Binding an exposed stretch of β-sheet means contending with mixed chemistry: greasy and aromatic side chains sit among charged ones, and any polar group that loses its water needs a new partner. The site considered here, a set of strands and adjoining loops on a gamma-glutamylcyclotransferase AIG2-like domain-containing protein from Nitrospinota, poses that problem to a 121-residue nanobody.

Target sequence: MANMINFFTYGELMNPKVMEEHGLQYNALFCVSLSAWRLVFNKIPFEENAPPELGLANIVPSQNGLGMMEGVLYEMDERYLPQLDELHRSPKEYQRKTMRFTKHDFTSISGFVYVAREGTTSDNLRPSKAILQKIRSAKKNMQMLYFSRLMNMPTYD

Starting nanobody: EVQLVESGGGLVQPGGSLTLSCAASGSNFILGVMAWYRQAPGKKRELVAGIMGASYTKYMDSVKGRFTISRDNAKNSVYLQMNSLRAEDTAVYYCTAILFDLRLLDNSEYWGQGTLVTVSS

Every structure and outcome below is a computational prediction, not a measurement. Residues are numbered sequentially along each chain, without an antibody numbering scheme. Each trial alters the best design so far, the incumbent, and is compared with it.

At the start, binder V33, L47, M52, Y56 and K58 gather around target F106. From CDR3, the third binding loop, binder F100 rests against target A36, W37 and P61, while binder E109 pairs with target R100.

## Trial 1: positions 105 and 106

With L to Y at position 105 and D to V at position 106, both in CDR3, the binder is predicted to gain a great deal of affinity. Binder L105 only grazes target W37 and P61, whereas the tyrosine settles against P61. Binder D106 hardly reaches target T98, whereas the valine lies against target K97 and M99, whose long side chains offer nonpolar surface.

Next door, binder N107 gains contact with target L34 and a main-chain hydrogen bond with target R100, although a few contacts from CDR1 and CDR2 lapse. A better-seated CDR3 is a plausible explanation, but neither substitution can be credited alone. Both are carried forward.

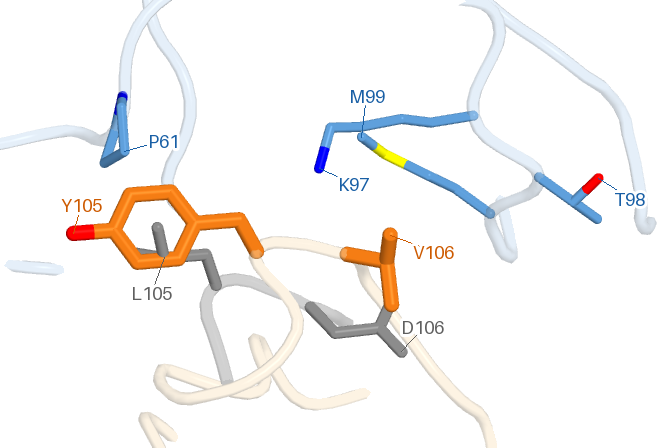
L to Y at position 105 and D to V at position 106 beside target P61, K97, T98 and M99, with old side chains gray, new ones orange and target residues blue. Only one of the repeated predictions is pictured each time, with dashes for its possible hydrogen bonds; the text goes by what most predictions agree on, which may be fewer bonds.

## Trial 2: position 109

The change from E to D at position 109, in CDR3, hurts predicted binding. Aspartate keeps glutamate's salt bridge to target R100 and its hydrogen bond to target S108, so the local contacts do not explain the loss. Being one methylene shorter, it may reach those partners with poorer geometry. E109 stays.

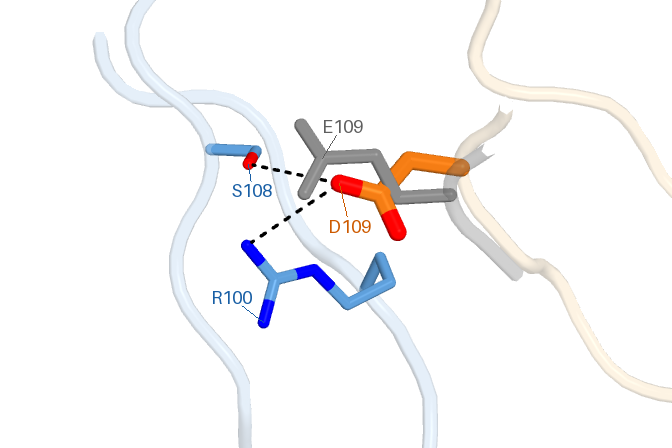
E to D at position 109, with target R100 and S108.

## Trial 3: position 106

With V to I at position 106, the modelled affinity seems about the same as the incumbent's. Both of these β-branched side chains lean on target K97 and M99, and isoleucine's extra carbon finds no new partner. The position apparently has a little spare room, with no reward for filling it. The incumbent keeps valine.

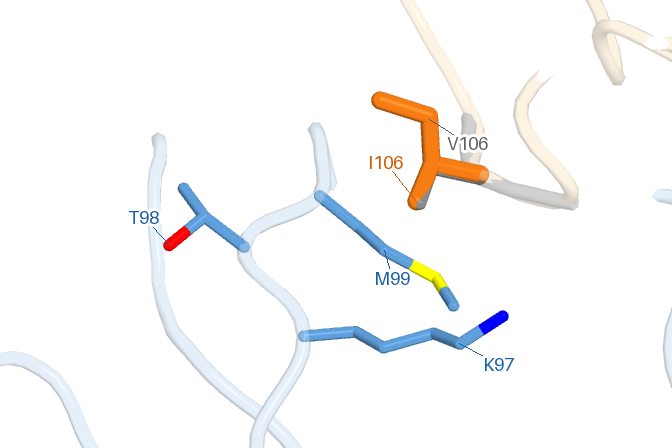
V to I at position 106, with target K97, T98 and M99.

## Trial 4: position 32

A CDR1 substitution, G to S at position 32, weakens computed binding to the target. Serine presses on target S35, which glycine only brushes. Elsewhere the binder picks up contacts with target F106 and Q143, but its V33 leaves target T102 and its V106 leaves target K97 and M99. Even a small side chain here may shift the nanobody enough to loosen CDR3. Glycine is retained.

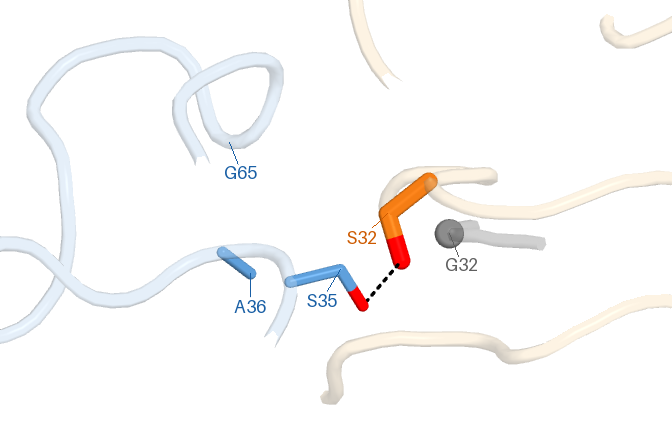
G to S at position 32, with target S35, A36 and G65.

## Trial 5: position 109

The variant with E to N at position 109 is expected to lose much of its affinity. Asparagine scarcely reaches target R100 and S108, and both the salt bridge and the hydrogen bond disappear. Aspartate, similar in size but charged, costs less in trial 2. Together the results suggest that negative charge matters here and that glutamate's reach adds to it. E109 remains.

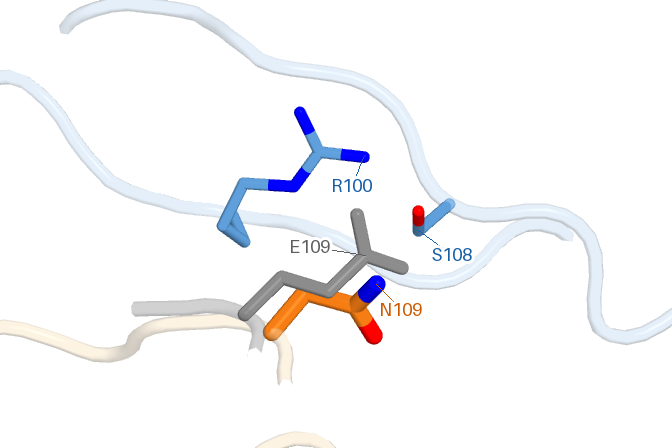
E to N at position 109, with target R100 and S108.

## Trial 6: positions 107 and 108

Changing N to D at position 107 and S to F at position 108 badly hurts predicted binding. In the incumbent's CDR3, N107 touches target L34 and hydrogen-bonds to target W37 and to the backbones of target S35 and R100. Binder S108 merely skims target R100.

The variant cannot be placed reliably on the target, so its contacts are unknown. Aspartate lacks asparagine's side-chain hydrogen-bond donor, and phenylalanine adds considerable bulk; either could be responsible. Neither is kept.

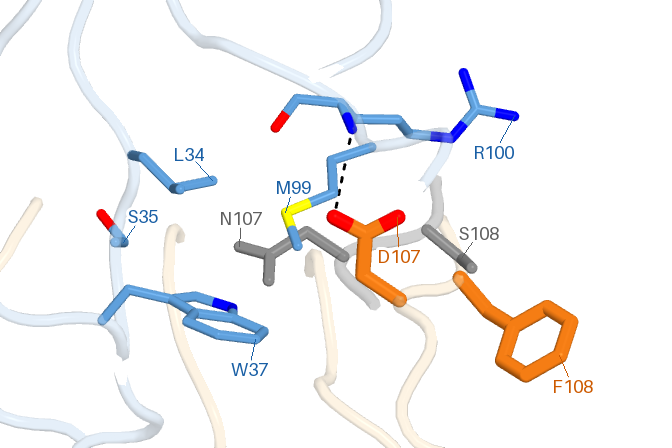
N to D at position 107 and S to F at position 108, with target L34, S35, W37, M99 and R100.

## Trial 7: position 32

With G to L at position 32, computed affinity appears far lower than the incumbent's. Glycine sits just within reach of target S35, and with leucine no trustworthy arrangement of the complex emerges. Since serine is harmful and leucine more so, the likely problem is lack of space, though the loop may also need glycine's backbone freedom. The incumbent stands.

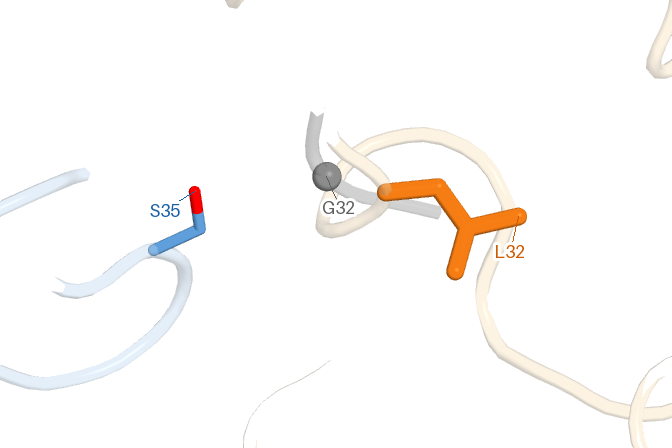
G to L at position 32, laid onto the incumbent's pose beside target S35.

## Trial 8: position 52

A CDR2 substitution, M to V at position 52, greatly weakens modelled binding. Long, flexible methionine spans target M68, T102 and F106. Valine still meets M68 and F106 but falls short of T102, and new contacts from binder V33, Y37 and Y56 do not compensate. This patch seems to require reach as well as hydrophobicity, and methionine stays.

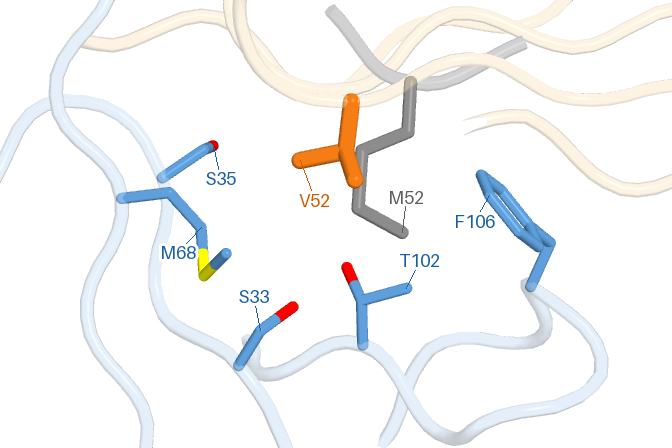
M to V at position 52, with target S33, S35, M68, T102 and F106.

## Trial 9: position 31

The binder with L to F at position 31, in CDR1, loses predicted affinity. Leucine makes only glancing contact with target G65, and phenylalanine finds no lasting partner. Binder M52 also loses touch with target T102, so the ring may act indirectly, by disturbing the neighboring loops. Leucine is kept.

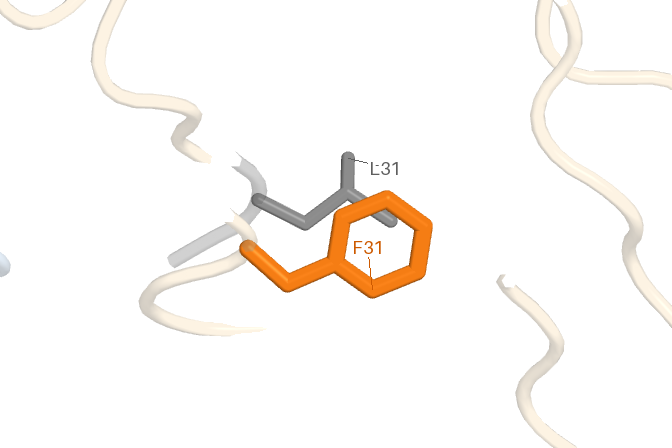
L to F at position 31, with no target residue near enough to be drawn.

## Trial 10: positions 50 and 104

The combination of G to T at position 50 and L to F at position 104 severely hurts computed binding. Binder G50, in CDR2, lies at the edge of target F106, while binder L104, in CDR3, makes a backbone hydrogen bond to target K97. The variant's position on the target is uncertain. Threonine might crowd target F106, but its effect cannot be separated from that of the new phenylalanine. Both are dropped.

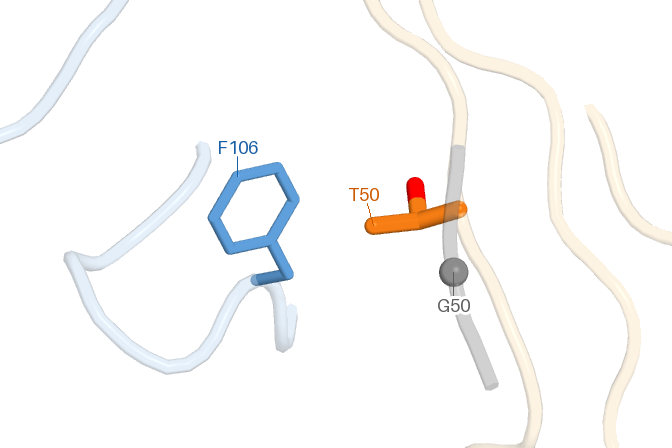
G to T at position 50, with target F106.

## Trial 11: positions 31 and 57

With L to F at position 31 and T to V at position 57, predicted affinity seems lower than the incumbent's. This time phenylalanine, like leucine, just brushes target G65. In CDR2, valine gives up threonine's faint contact with target F106. These marginal contacts explain little, but the outcome resembles trial 9, so valine shows no sign of rescuing the phenylalanine. Neither is adopted.

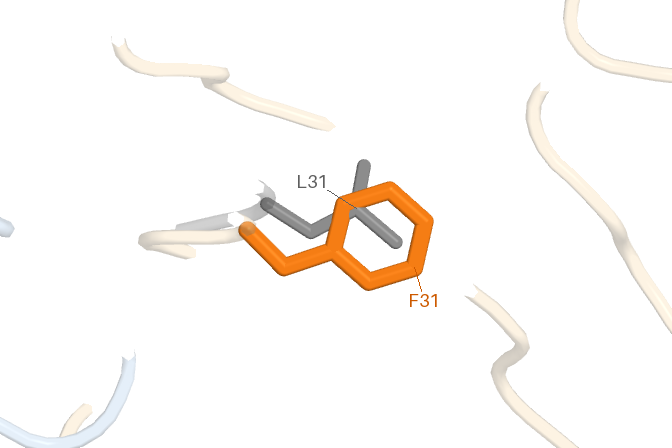
L to F at position 31, with no target residue close enough to appear.

## Trial 12: positions 58 and 107

Substitutions in CDR2 and CDR3, K to A at position 58 and N to D at position 107, sharply weaken modelled binding. Binder K58 lies along target D105 and F106, a reach that alanine lacks, and aspartate again puts a charge where binder N107 makes its hydrogen bonds. No dependable complex results. The echo of trial 6 casts suspicion on the aspartate, although neither trial isolates it. The incumbent is unchanged.

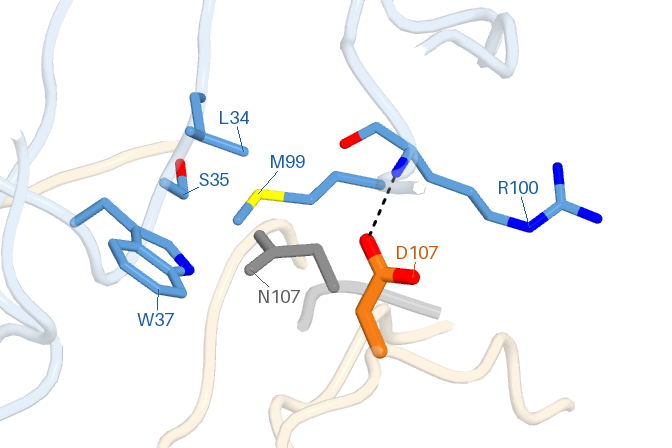
N to D at position 107, with target L34, S35, W37, M99 and R100.

## Trial 13: position 100

The variant with F to L at position 100, in CDR3, is predicted to gain affinity. Leucine covers the same target residues as phenylalanine: A36, W37 and P61. Meanwhile binder Y56 gains a hydrogen bond to target Q143, and binder N107 comes against target M99. The patch evidently does not need an aromatic partner, and a smaller hydrophobe may let the rest of the interface settle closer. L100 joins the incumbent.

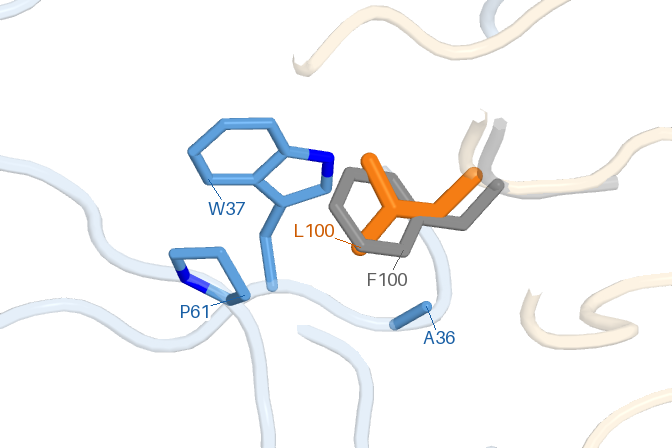
F to L at position 100, with target A36, W37 and P61.

## Trial 14: positions 33 and 50

Changing V to I at position 33 and G to D at position 50 greatly hurts expected binding. In the incumbent, V33 of CDR1 lightly touches target S35, T102 and F106, and binder G50 borders that same F106. The variant has no reliable binding geometry. A carboxylate buried beside an aromatic ring would be costly, and isoleucine could add crowding, but the cause is unresolved. Both are set aside.

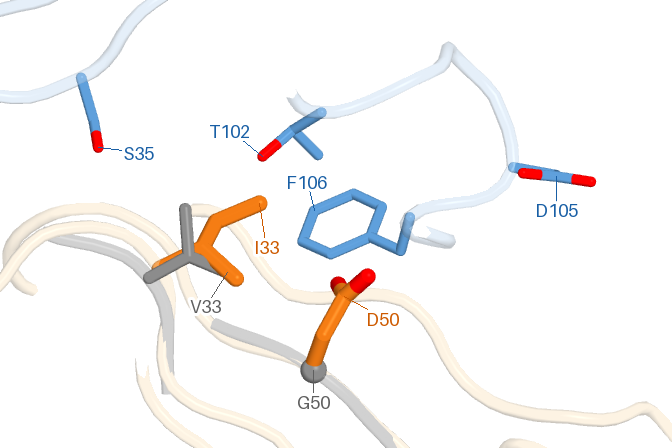
V to I at position 33 and G to D at position 50, laid onto the incumbent's pose with target S35, T102, D105 and F106.

## Trial 15: positions 99 and 105

With L to A at position 99 and Y to M at position 105, both in CDR3, computed affinity appears higher than the incumbent's. Neither residue at position 99 holds a stable contact with the target. Methionine preserves tyrosine's contact with target P61 and its backbone hydrogen bond to target K97, while binder Y56 loses its hydrogen bond to target Q143. The contacts do not account for the gain, which may reflect a more comfortable loop shape. Both substitutions are carried forward.

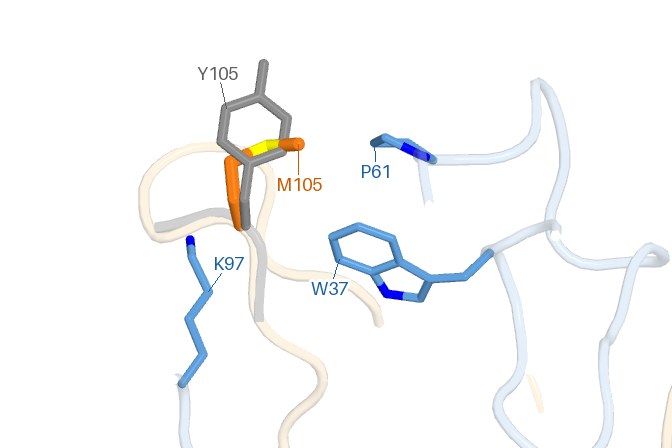
Y to M at position 105, with target W37, P61 and K97.

## Trial 16: positions 58 and 107

A pair of polar substitutions, K to S at position 58 and N to E at position 107, strongly weakens predicted binding. Serine stays against target F106 but loses target D105. Glutamate keeps only the hydrogen bond to target W37, giving up the bonds to the backbones of target S35 and R100 and the contacts with target L34 and M99.

Binder V106 also leaves target K97 and M99, and binder E109 loses its bond to target S108. Despite a few new contacts elsewhere, this stretch of CDR3 seems to come unseated, though either substitution may contribute. Neither is kept.

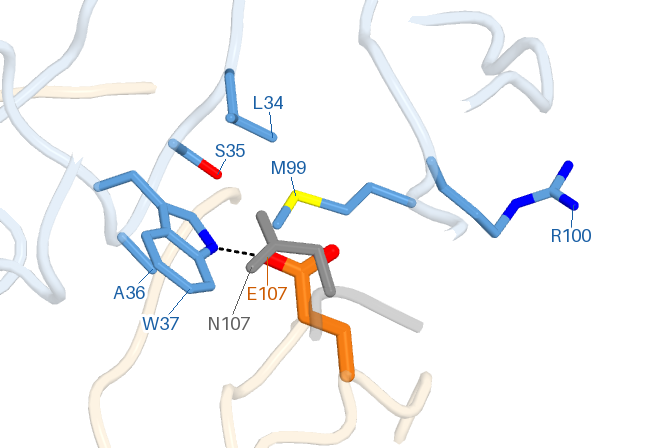
N to E at position 107, with target L34, S35, A36, W37, M99 and R100.

## The resulting design and what the target favors

The best design is the incumbent from trial 15, predicted to bind far better than the start. It differs by L to A at position 99, F to L at position 100, L to M at position 105 and D to V at position 106, and its interface is modelled with confidence.

Final nanobody: EVQLVESGGGLVQPGGSLTLSCAASGSNFILGVMAWYRQAPGKKRELVAGIMGASYTKYMDSVKGRFTISRDNAKNSVYLQMNSLRAEDTAVYYCTAIALDLRLMVNSEYWGQGTLVTVSS

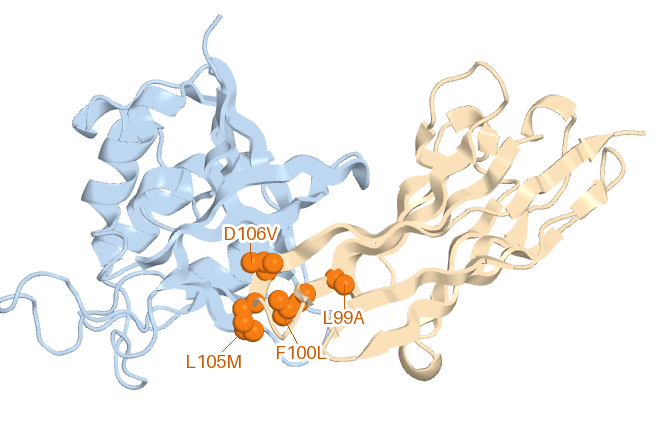
The whole final complex, with the target pale blue, the binder pale orange and the side chains that differ from the start as orange spheres.

The predictions favor a CDR3 that combines nonpolar packing with well-placed polar groups. Leucine at position 100 suits target A36, W37 and P61, and valine or isoleucine at 106 suits target K97 and M99. Methionine at 105 and alanine at 99 are favored as a pair. Binder N107 ties the loop to the target's strands, and every variant with an acid there fares much worse, though each carries a second substitution. Position 109 does best with glutamate's charge and length facing target R100.

Outside CDR3, the predictions favor the long methionine at position 52, spanning target M68, T102 and F106, with binder L47, Y56 and K58 also surrounding that ring. They argue against giving position 32 a side chain or putting phenylalanine at 31 and, on the weaker evidence of paired substitutions, against replacing binder G50 or shortening binder K58.